Student: Which surface does this 93-residue minibinder cover on its target, a Nocardiopsis protein of peptidase inhibitor family I36?

The target sequence is: MTVLKKGLISATTAGAMLFTGTAVAAPAQAATGWDRCPHGYACLFSQPDGQGTIGIFKYGSPDLRQQGLDDNVRSVWNRAGATLALFSGYNHIGLTTTFPAYDHPSNSTDTEAGSAKVAW

The starting binder is: MTLEEAKAIFDRVVADAAADFAKPNLDEDQGLAILRKHNGRLASFYKENKKRVDDDPALKKLLDRANDRVVAAYDEARDRSWAREAAERRRGQ

Predicted structure:
Amino acid sequence: MTVLKKGLISATTAGAMLFTGTAVAAPAQAATGWDRCPHGYACLFSQPDGQGTIGIFKYGSPDLRQQGLDDNVRSVWNRAGATLALFSGYNHIGLTTTFPAYDHPSNSTDTEAGSAKVAW
Amino acid sequence: MTLEEAKAIFDRVVADAAADFAKPNLDEDQGLAILRKHNGRLASFYKENKKRVDDDPALKKLLDRANDRVVAAYDEARDRSWAREAAERRRGQ
């Protein structure tokens, strides 16, 4: 059993524009705040209390500018089954902060984050 | 500093990381500590040499490749740990 499947970008089924944020952002995003974070995923938010721009990650992002979250992570909810790691640099360089698996939502001020990885 | 000297520094970091990650029975805390240590050495190099790295694509490529190797070693150690855990769970059921 290998982790090759875990190393893949989670866009296996589909859906074209489903870089994962788009499909999740379909009209049901009437849910604001924390409820936008699906179980089994790690979520980063640009404002406190699960507000603002959301990044939803199965495995992570090498460059949070792609999600508009570079140096602007203000709240976090790691609902994934592995630790979420934040790195100050891009390309997973400069490990700074970790959040345990199945964590609770929390506010995080001034987290310098350039990339993220769902790790151990 | 020359590209050869930088490469020697990075190769040392990668080798040290590989040796640490080769230890048997690493748990999550140990794996993250090893990653933080060696990933942090590369981050410190970048911080101390930012202009040179930003202005020299060959140097940036060497740094990025070294970091990729450290992270890959971390991922491989994680996979071994998860495989060990899964095997234990099967025996415990």

Tutor: Its second and third helices lie across strands and loops in the target's C-terminal portion. All the structures and binding effects here are computed, and only experiments could confirm them. Each design is compared with the reference, meaning the best so far.

Student: Binder A77, in helix 3, grazes target W120. Would you expect A77M to loosen the binder's hold?

Tutor: Yes, the predicted hold loosens greatly, and no reliable bound arrangement emerges. There may be too little room for methionine.

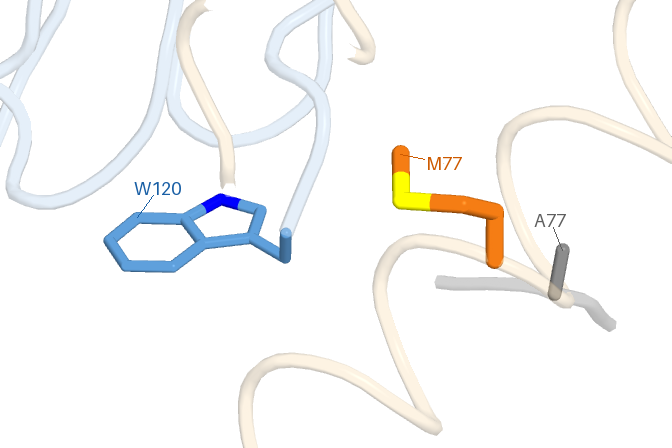
A77M beside target W120, with the old side chain gray, the new one orange and the target blue. Here and below, any dashes link polar atoms that lie close in one sampled model; the description keeps to bonds found in a majority of the models.

Student: Binder W82, in helix 3, rests against target W120. Is W82Y expected to increase affinity?

Tutor: No, essentially no change is expected, so W82 stays. Tyrosine also rests on W120 and hydrogen bonds to its backbone, suggesting either aromatic ring serves.

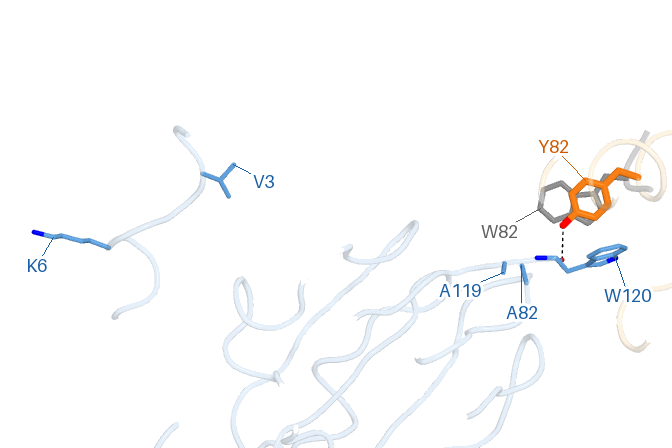
W82Y with target residues including A82, A119 and W120.

Student: Binder R36, in helix 2, lies against target L95 and hydrogen bonds to the L95 and T96 backbone. Which way does R36I shift affinity?

Tutor: Sharply downward, in the prediction. The binder's placement becomes uncertain, probably because isoleucine lacks arginine's reach and hydrogen bond donors.

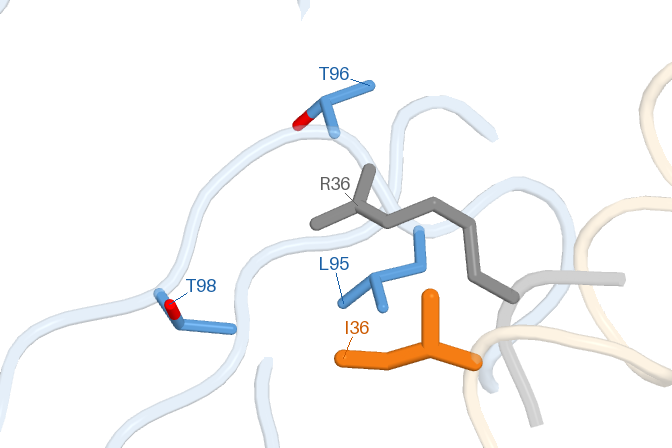
R36I with target L95, T96 and T98.

Student: Binder D68, in helix 3, hydrogen bonds to target N91. I need something at least as good as the reference. Does D68P clear that bar?

Tutor: No, it is predicted to fall far short, with no dependable complex. Proline cannot make that bond and probably distorts the helix.

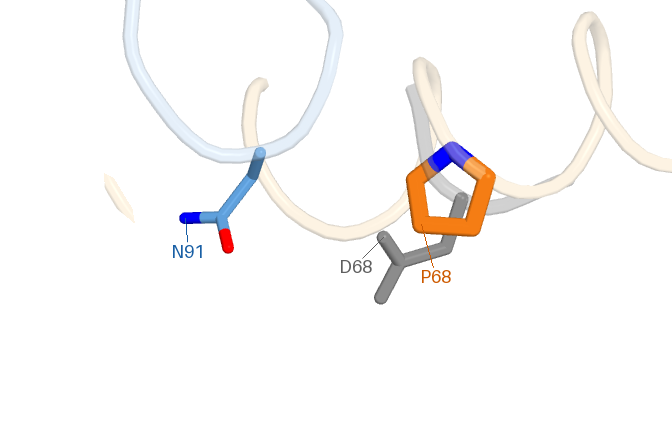
D68P with target N91.

Student: Binder D27, in a loop, only brushes target W120. How does D27A affect recognition?

Tutor: Modelled recognition suffers badly, and the docking is unclear. So faint a contact hardly explains that; perhaps aspartate stabilises the start of helix 2.

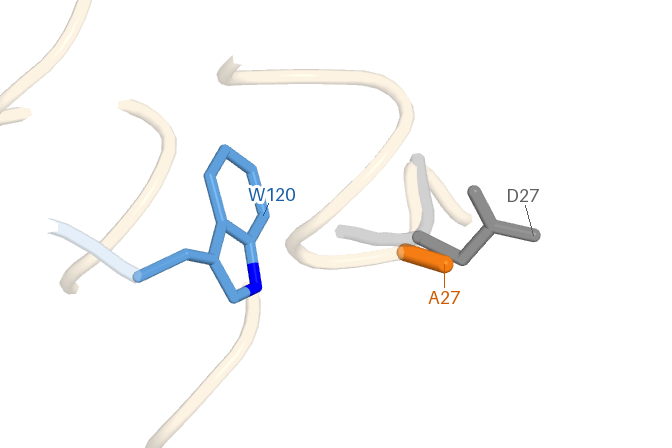
D27A laid onto the reference pose, near target W120.

Student: Binder V71, in helix 3, sits against target K117. Would you expect V71F to loosen the hold?

Tutor: No, the computed hold tightens, and this becomes the reference. Phenylalanine keeps K117 and reaches target F87 and H92, apparently filling space that valine leaves open. That seems to outweigh losses elsewhere: binder R36 drops its bond to L95, and binder Y74 loses its A119 contact and its bond to W120.

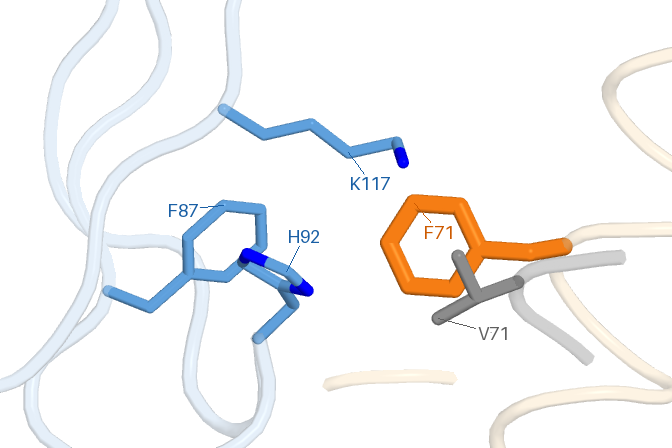
V71F with target F87, H92 and K117.

Student: Binder L32, in helix 2, skims target L95. Is L32V expected to increase affinity?

Tutor: No, a decrease is expected. Valine skims target L95 and T98, and binder W82 gains contact with W120, so the contacts leave the loss unexplained.

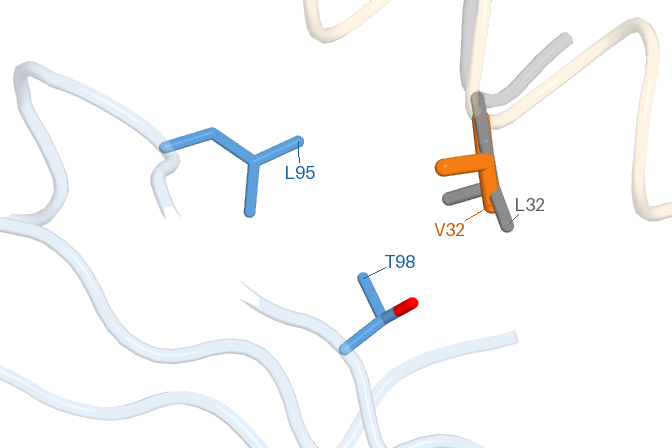
L32V with target L95 and T98.

Student: Binder E28, in helix 2, hydrogen bonds to target T83 and leans on W120. Predict the direction in which E28M shifts affinity.

Tutor: Downward; predicted affinity drops. Methionine keeps the W120 contact but gives up the T83 bond, seemingly with nothing to compensate.

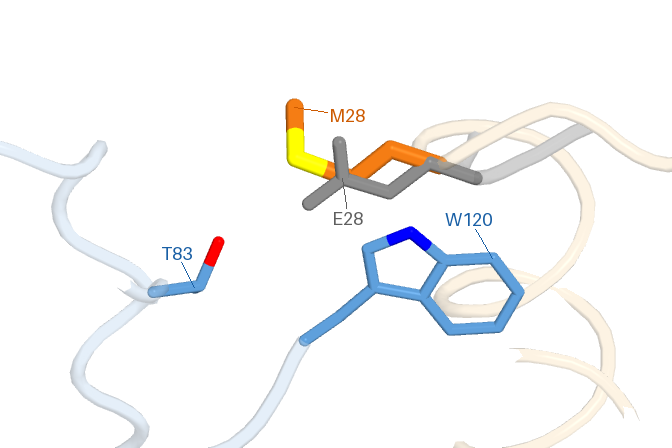
E28M with target T83 and W120.

Student: Binder N67, in helix 3, hydrogen bonds to the target backbone at N91 and H92 and touches I93. Does N67H at least match the reference?

Tutor: No, it falls far short in the predictions, without a settled binding position. The bulkier ring probably cannot reproduce asparagine's bonding geometry.

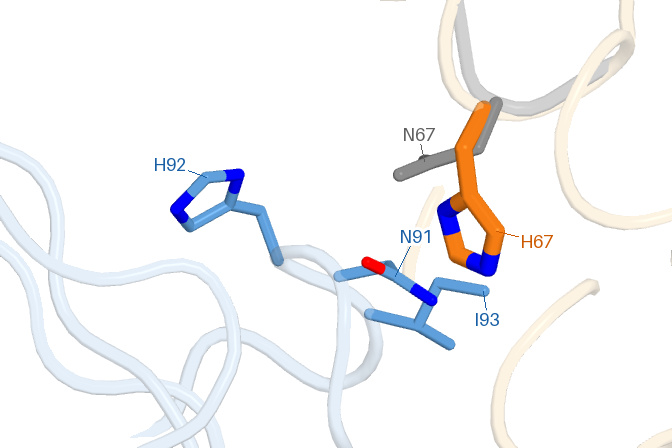
N67H laid onto the reference pose, with target N91, H92 and I93.

Student: What does N67T, replacing that same backbone-binding asparagine, do to recognition?

Tutor: Predicted recognition suffers severely, again with no trustworthy complex. Threonine is polar, but probably too short to bridge those backbone groups.

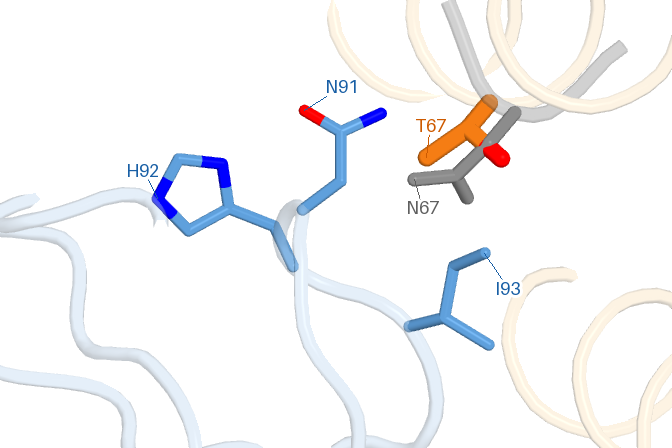
N67T with target N91, H92 and I93.

Student: Would you expect L32R, at the binder leucine that skims target L95, to loosen the hold?

Tutor: Yes, drastically in the model, leaving the binder's position in doubt. A long, charged side chain may fit poorly where leucine sits.

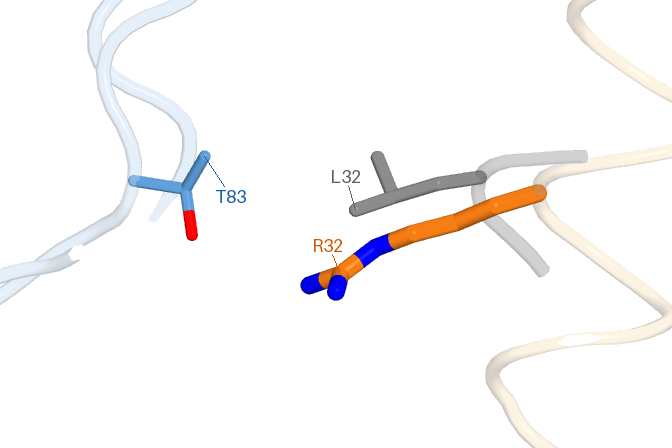
L32R with target T83.

Student: Binder N39, in helix 2, hydrogen bonds to the target backbone at H92, G94 and L95 and touches I93. Is N39M expected to increase affinity?

Tutor: No, a large decrease is expected, and no convincing fit remains. Methionine cannot replace the amide's bonds, which likely anchor this target loop.

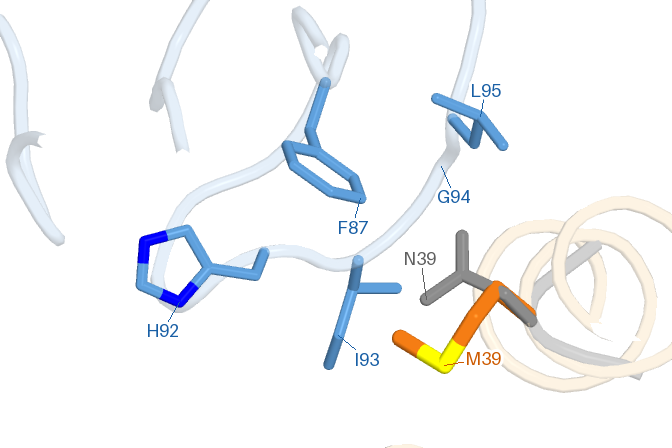
N39M laid onto the reference pose, with target F87 and H92 through L95.

Student: Binder D64, in helix 3, lightly touches target N91 and I93. Which way does D64R move affinity?

Tutor: Downward, by the computed estimate. Arginine finds no lasting target partner. The charge reversal may be unfavorable, though the contacts say little.

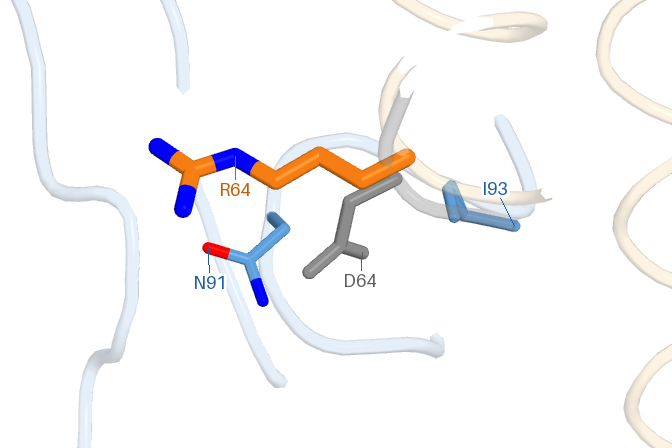
D64R with target N91 and I93.

Student: Binder S81, in helix 3, just reaches target W120. Is S81W at least as good as the reference?

Tutor: No, it is predicted to fall short. Although binder W82 gains contact with W120, the new tryptophan makes no persistent target contact, so its bulk seems wasted.

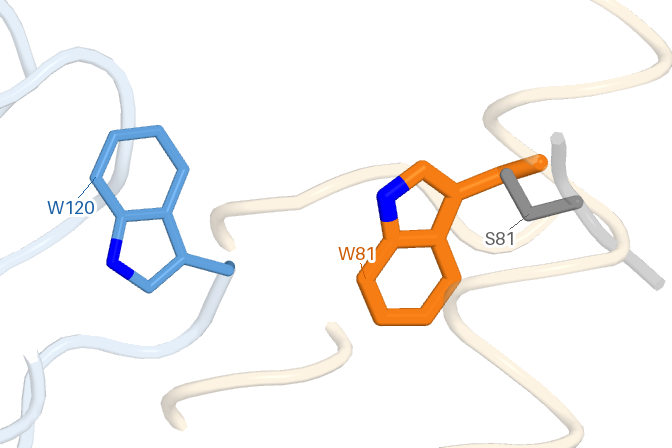
S81W with target W120.

Student: Binder K60, in helix 3, grazes target N91. Can you help me understand how K60N affects recognition?

Tutor: Computed recognition suffers greatly, and the binder cannot be placed reliably. That marginal contact does not explain it, though asparagine's weaker preference for helices might contribute.

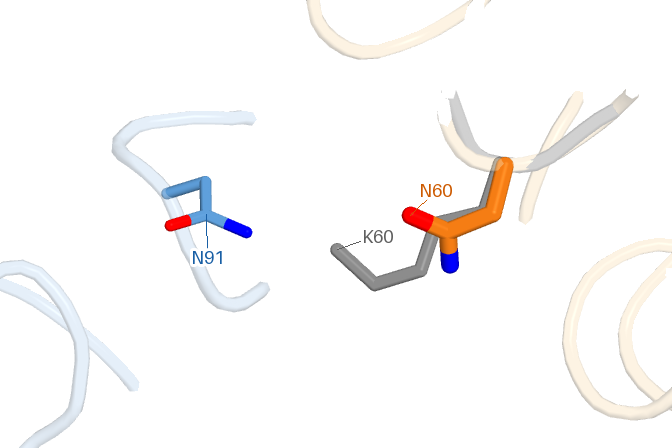
K60N laid onto the reference pose, near target N91.

Student: Binder E28 still bonds to target T83 and leans on W120. Would you expect E28K to loosen the hold?

Tutor: No, the predicted hold tightens greatly, and K28 joins F71 in the reference. Lysine keeps W120 without the T83 bond. Binder Y74 regains its A119 contact and W120 backbone bond, while binder A77 settles against W120. Since methionine also keeps W120 yet fares worse, positive charge may be what helps, perhaps by attracting the chain-end carboxylate of W120, although no salt bridge appears.

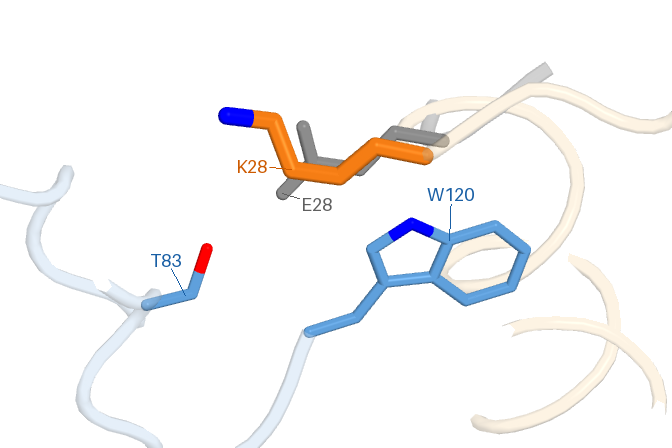
E28K with target T83 and W120.

Student: Binder A77 now sits against target W120. Is A77F expected to increase affinity?

Tutor: No, a steep decrease is expected, with no credible docking. As with methionine here, a larger side chain probably crowds W120.

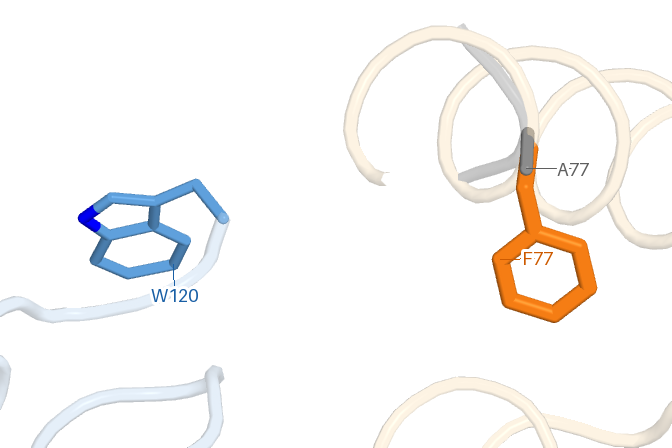
A77F with target W120.

Student: Binder Y74, in helix 3, contacts target A119 and W120 and hydrogen bonds to the W120 backbone. Predict how Y74M shifts affinity.

Tutor: Upward; modelled affinity rises, making this the reference. Methionine keeps both contacts without the bond. Binder R78 gains a hydrogen bond to the target's A119 backbone, binder N39 meets F87, and binder L32 trades T98 for T83. A flexible side chain may let the helices seat better.

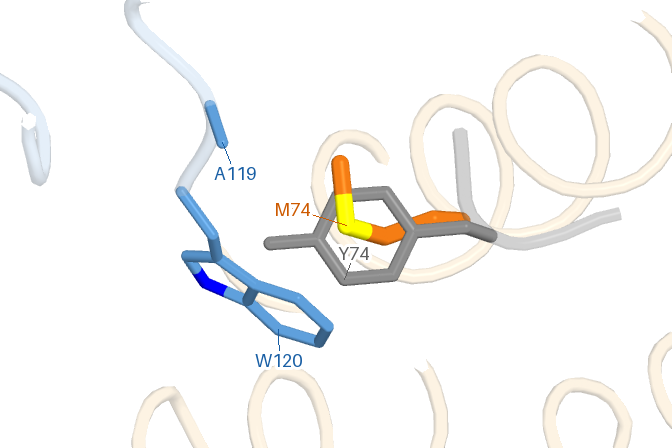
Y74M with target A119 and W120.

Student: Which design is best overall?

Tutor: The one carrying the substitutions V71F, E28K and Y74M. It is predicted to bind far better than the start, with a confidently modelled interface.

Its sequence is: MTLEEAKAIFDRVVADAAADFAKPNLDKDQGLAILRKHNGRLASFYKENKKRVDDDPALKKLLDRANDRVFAAMDEARDRSWAREAAERRRGQ

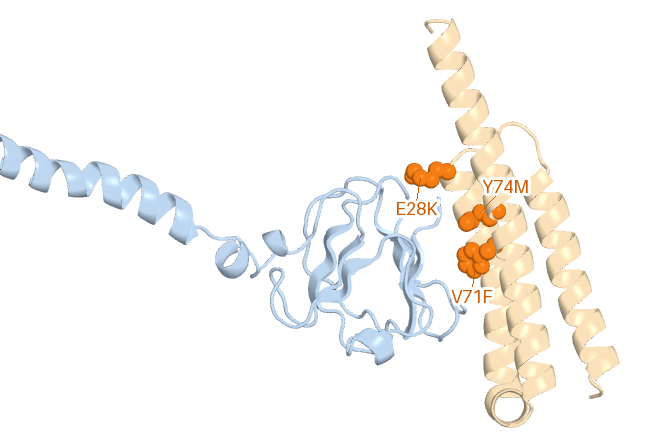
The whole final complex, with the target pale blue, the binder pale orange and side chains that differ from the start as orange spheres.

Student: So what does this target want from a binder?

Tutor: The predictions favor precise hydrogen bonds to the target backbone from N91 to T96, supplied by binder N39, N67 and R36. Around them they favor nonpolar contact: binder L35 on target L95, L63 on I93, and an aromatic ring at binder position 71 against F87, H92 and K117.

Around target W120, they favor a binder with lysine at 28, methionine over tyrosine at 74, a small alanine at 77 and either tryptophan or tyrosine at 82, with R78 bonding to the neighboring backbone.

They disfavor replacing the binder's backbone-binding residues at 36, 39 and 67, adding bulk at 77 or 81, or putting proline at 68. They also favor keeping binder D27, L32, K60 and D64, so a faint contact does not mean a position is free to change.